# Designing a minibinder against a bacterial GAF domain-containing protein

The surface covered by the binder is a largely hydrophobic helical face of a bacterial GAF domain-containing protein, bordered by more polar strands and loops. The binder, 71 residues long, meets it with three helices and a C-terminal tail.

Target sequence: MLQKLQAARQERKKQTEAVGAALQEKLAPALQFSISELQIALFIKVQKAISGAKLFADDERHTYLGTIEDEFAADSIFNEFGTHGSPFSSDSIWNEFGDFGGEFSSESPFNQFSLSPPLIVKNDKIIARLTVSKFVQGSIDSNWLKSNFKY

Starting binder: SEEILEELERRFEELEESDEFDIDEFIDFRSLLRRAIISAMGDPSPEAQEELDELLDLFFDEVGFNPPNVN

All structures and effects here are computational predictions, with designs judged at the interface rather than measured. Each variant is compared with the baseline, the best design so far. Mutations are always in the binder, and the residues they contact belong to the target.

## Glu62Lys/Gly64Asp

Glu62, in helix 3, forms a salt bridge with Arg12, touches Thr16 and makes a backbone hydrogen bond with Trp144. Gly64 pairs its backbone with that of Asp141. The variant is predicted to destabilize the complex severely and is dropped. No reliable binding geometry emerges. Lysine near the target's Arg12 and aspartate near its Asp141 could each cause charge repulsion.

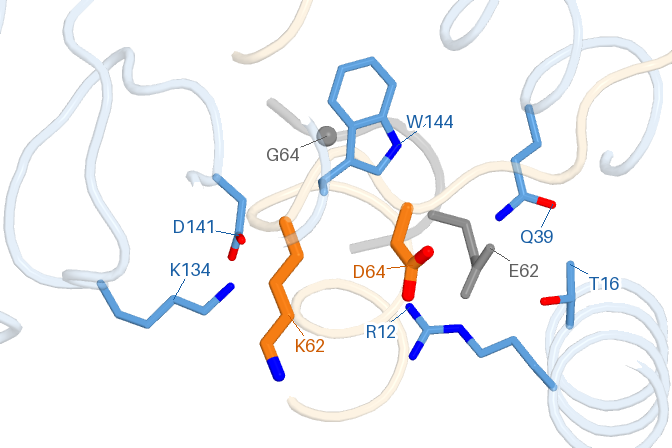
Glu62Lys/Gly64Asp laid onto the earlier pose near target Arg12, Thr16 and Asp141, with old side chains gray, new ones orange and target residues blue. Here and below, any dashes link polar atoms that lie close in one sampled model; the description keeps to bonds found in a majority of the models.

## Glu9Ile/Phe21Ala

Glu9, in helix 1, hydrogen-bonds to the Gln32 backbone and touches Phe33, while Phe21, in a loop, rests against Val46, Ala49 and Ile127. Predicted affinity is essentially unchanged, so the baseline stays. Ile9 keeps Phe33, and Ala21 sits by Lys45, Lys48 and Ala49. New packing elsewhere may offset the lost contacts.

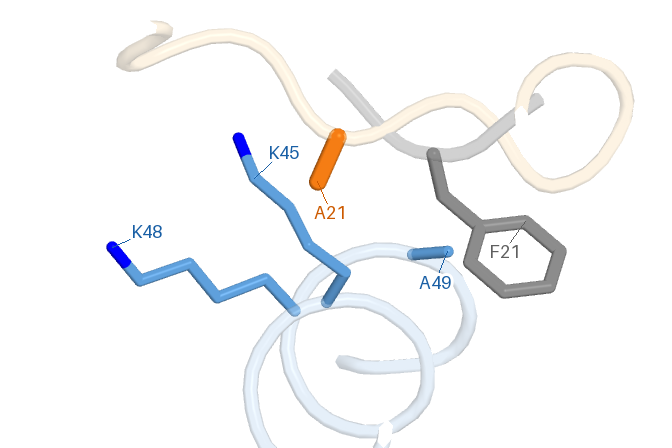
Phe21Ala near target Lys45, Lys48 and Ala49, with the old binder laid onto the new pose.

## Leu15Ile/Phe59Asn

Leu15, in helix 1, lies against Ala41, Leu42 and Lys45. Phe59, in helix 3, nestles among Leu23, Ile35, Leu38, Gln39 and Leu42. A large predicted loss rules this pair out. Ile15 still packs against Leu42, while Asn59 touches Leu23 and hydrogen-bonds to Gln39. A small polar side chain probably fills this hydrophobic pocket poorly, although this variant cannot separate the two mutations.

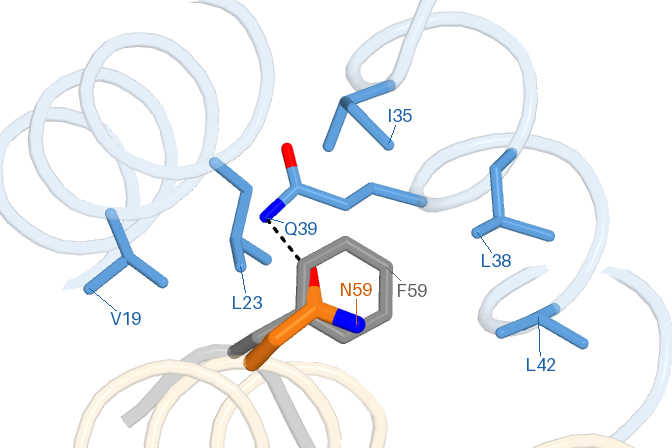
Phe59Asn among target Leu23, Ile35, Leu38, Gln39 and Leu42.

## Leu55Trp

Leu55, in helix 3, contacts Ala22 and Leu23. Tryptophan is predicted to bind about as well and is not adopted. Its ring reaches Thr16, Gly20, Leu23 and Ile35, but the binder's Phe21 loses Val46 and Ile127. The extra bulk seems to trade contacts in one place for contacts in another.

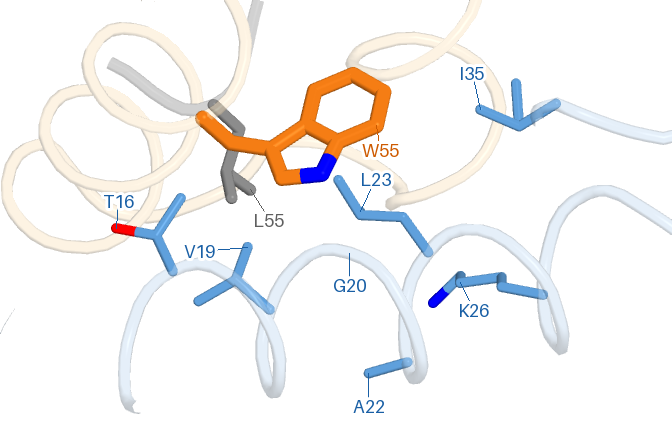
Leu55Trp beside target Thr16, Gly20, Ala22, Leu23 and Ile35.

## Phe12Pro

The binder's Phe12, in helix 1, spans Phe33, Glu37, Leu38 and Ala41. Predicted affinity decreases sharply with proline, and phenylalanine stays. Pro12 reaches only Phe33 and Leu38. The smaller surface is a likely cause, compounded by proline's inability to donate a helical backbone hydrogen bond.

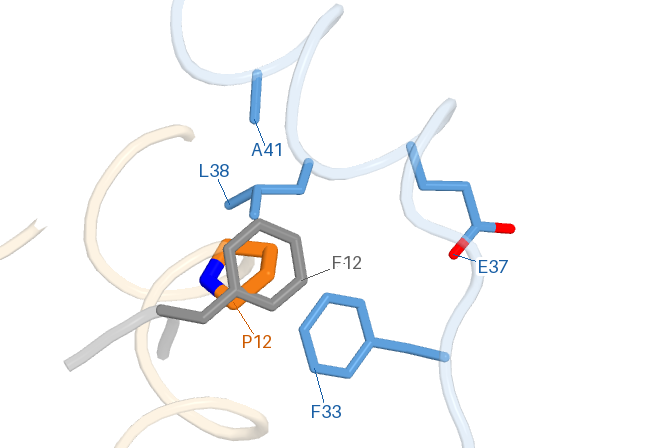
Phe12Pro facing target Phe33, Glu37, Leu38 and Ala41.

## Phe59Leu/Val63Leu

Phe59 occupies the pocket between Leu23 and Leu42, and Val63, a helical turn later, touches Leu42. The variant is predicted to bind far worse and is discarded. Leu63 adds Phe43, but Leu59 loses Ile35, Leu38 and Leu42. Hydrophobicity alone may be insufficient at position 59, though the mutation at 63 could share the blame.

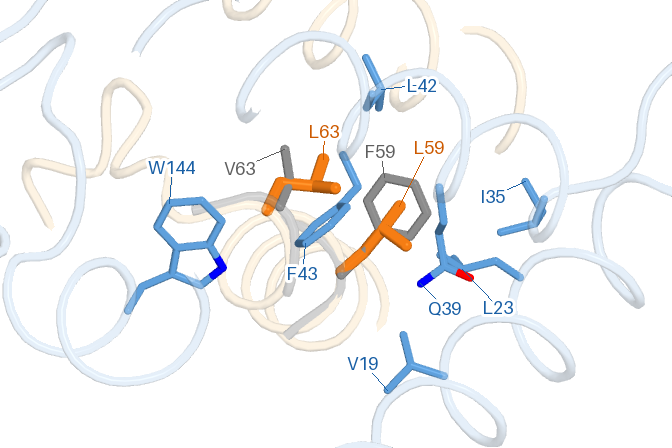
Phe59Leu/Val63Leu near target Leu23, Ile35, Gln39, Leu42 and Phe43.

## Leu56His

Leu56, in helix 3, only grazes Leu23. Histidine brings a predicted loss and is not kept. It grazes the same residue, while the binder's Phe65 and Asn66 lose contact with Gly138 and Asn66 finds other partners. The local contacts do not explain the result.

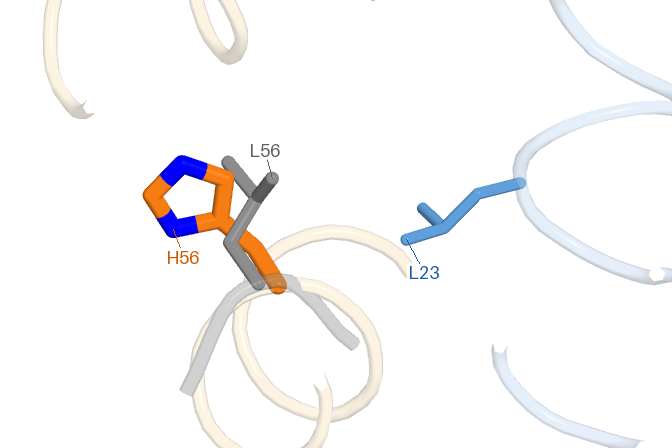
Leu56His beside target Leu23.

## Phe12Leu/Leu55Gly

Phe12 covers the patch from Phe33 to Ala41, and Leu55 rests on Ala22 and Leu23. Together the mutations are predicted to destabilize the complex, leaving the baseline in place. Leu12 loses Glu37 and Ala41, as proline did, and Gly55 merely brushes Val19 and Leu23. Both remove hydrophobic surface, and glycine may also loosen helix 3.

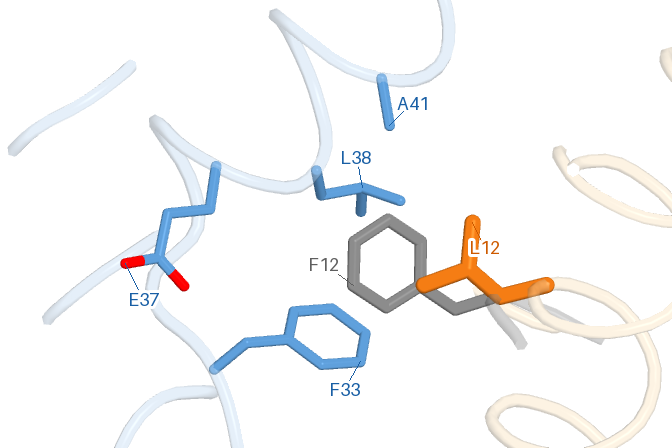
Phe12Leu facing target Phe33, Glu37, Leu38 and Ala41.

## Leu15Ile

Leu15, which touches Ala41, Leu42 and Lys45, now changes alone. Predicted affinity increases, and this variant becomes the baseline. Ile15 gives up Ala41 but retains Leu42 and Lys45, including the backbone hydrogen bond to the latter. The binder's Phe29 gains Leu42, so the branched side chain may let neighbors settle more snugly. The result also points to Phe59Asn as the source of the earlier pair's loss.

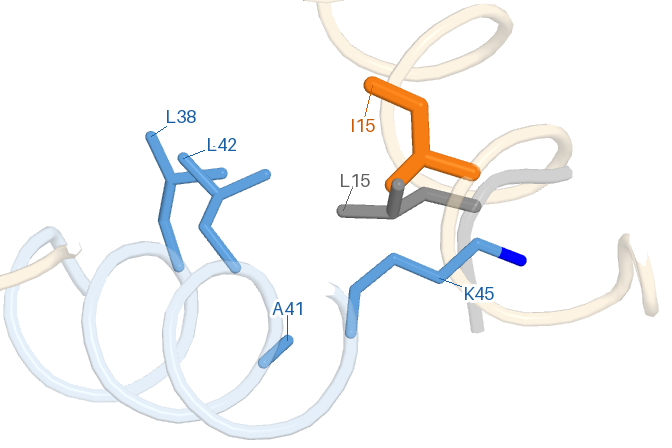
Leu15Ile near target Leu38, Ala41, Leu42 and Lys45.

## Leu5Phe/Glu62Asn

Leu5, early in helix 1, touches Ala30. Glu62 has its salt bridge with Arg12 and backbone hydrogen bond with Trp144. The pair is predicted to stabilize the complex and is carried forward with Ile15. Phe5 extends to Leu31, while Asn62 exchanges the salt bridge for a hydrogen bond and packing with Thr16, retaining the Trp144 bond. Either mutation could supply the gain, but the salt bridge appears dispensable.

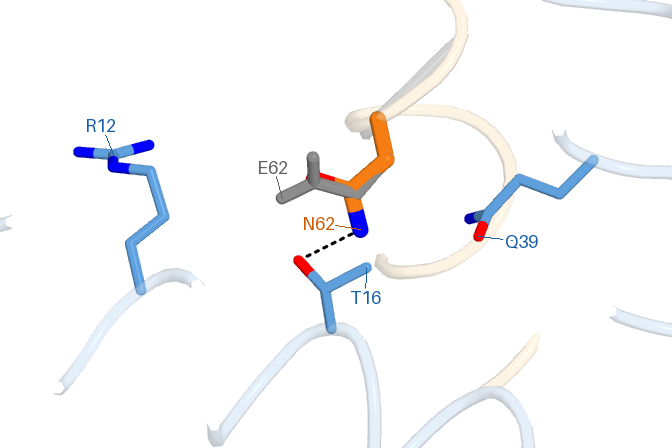
Glu62Asn near target Arg12, Thr16 and Gln39.

## Val70Ile

Val70, in the tail, has no lasting contact with the target. Isoleucine is predicted to bind worse and is set aside. It finds no partner either, and the binder's Asn69 loses its backbone pairing with Lys134. Any effect is probably indirect, through the shape of the tail.

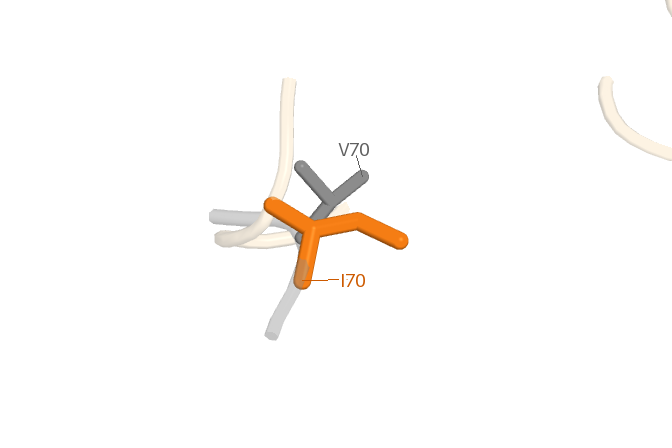
Val70Ile, with no target residue close enough to draw.

## Asp24Met/Leu58Ile

Asp24, in helix 2, lightly brushes Gln137, and Leu58, in helix 3, contacts Val19. Predicted affinity decreases, so neither mutation is retained. Met24 has no steady partner, while Ile58 keeps Val19 and adds Gln15. Packing lost by the binder's Ile15, Phe21 and Ile23 may outweigh the additions.

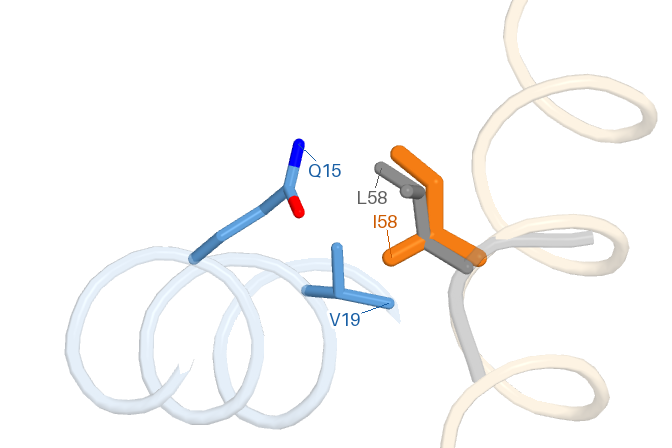
Leu58Ile beside target Gln15 and Val19.

## Leu33Met

The binder's Leu33, in helix 2, is just within reach of Leu27 and Leu38. Methionine leaves predicted affinity about level, and the baseline holds. Met33 packs against Leu38, but the binder's Leu8 loses Leu31, perhaps an even exchange.

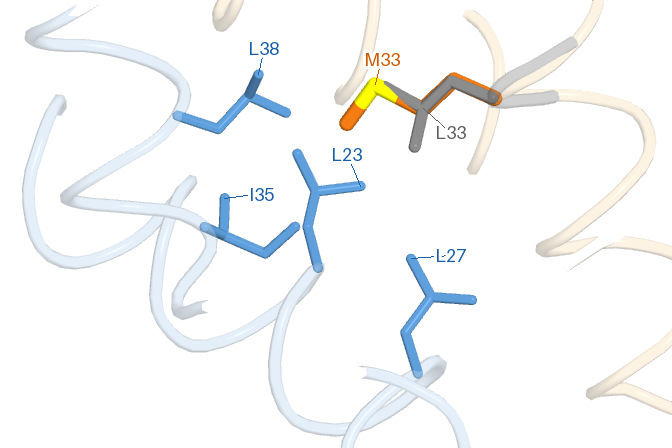
Leu33Met among target Leu23, Leu27, Ile35 and Leu38.

## Met41Thr

Met41, in helix 2, makes glancing contact with Lys26. Threonine gives no clear predicted gain or loss and is not taken up. It packs against Lys26, while the binder's Phe29 loses Leu42. This peripheral position seems to tolerate a smaller, polar residue.

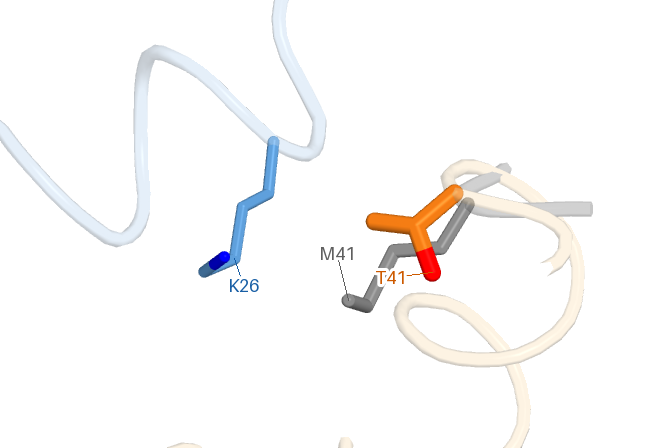
Met41Thr beside target Lys26.

## Pro67Thr

Pro67, in the tail, skims Lys134. The mutation is predicted to destabilize the complex, so proline remains. Thr67 makes no steady contact, and the binder's Ile23 loses Ser139. Proline's rigidity may help hold the tail against the target.

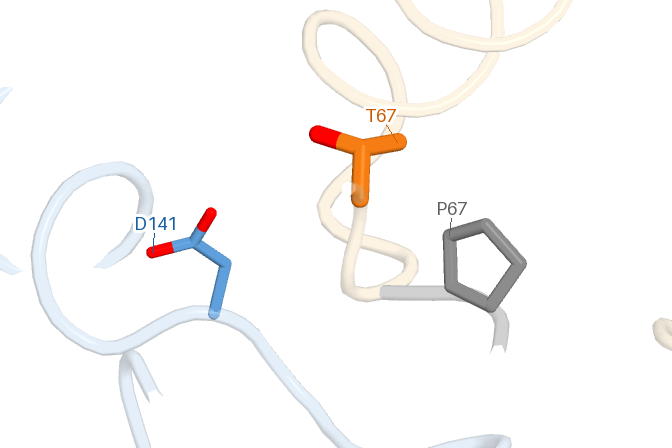
Pro67Thr near target Asp141, with the old binder laid onto the new pose.

## Leu8Phe

Leu8, in helix 1, sits against Leu31 and Phe33. Phenylalanine causes a large predicted loss and is rejected. Phe8 touches Phe33 and Leu38 but not Leu31, while the binder's Phe5 leaves Ala30 and its Glu9 loses Gln32. The larger ring probably pushes helix 1 out of position.

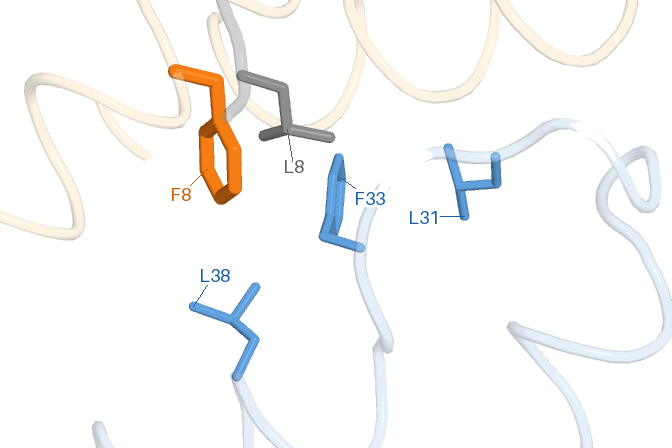
Leu8Phe near target Leu31, Phe33 and Leu38.

## The resulting design

The best design overall carries Leu5Phe/Leu15Ile/Glu62Asn. It is predicted to bind better than the starting binder, with a confidently modelled interface.

Final binder: SEEIFEELERRFEEIEESDEFDIDEFIDFRSLLRRAIISAMGDPSPEAQEELDELLDLFFDNVGFNPPNVN

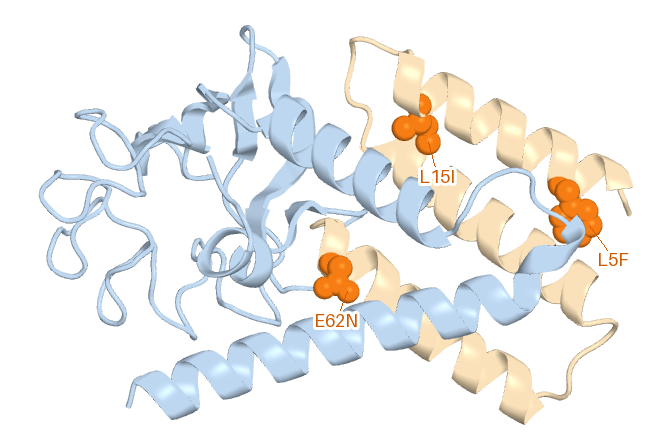
The final complex, with the target pale blue, the binder pale orange and side chains that differ from the start as orange spheres.

## What this target wants from a binder

The predictions favor a hydrophobic core around the target's Leu23, Phe33, Leu38 and Leu42. Phenylalanines at binder positions 12 and 59 appear to anchor it, since every variant that shrinks either loses predicted affinity, although only Phe12Pro is tested alone. The binder's Phe26 and Phe29 also line this core but are never varied.

Shape matters as well as size. The predictions prefer isoleucine at binder position 15 and leucine over phenylalanine at 8, while position 55 accepts tryptophan without benefit. Phe5 and the neutral, polar Asn62 are favored as a pair.

At the polar edge, the models favor retaining the binder's Gly64, Pro67 and Val70, in a tail that hydrogen-bonds to the target's Lys134, Ser139 and Asp141. They argue against proline at binder position 12, histidine at 56, and the combination of like charges facing the target's Arg12 and Asp141.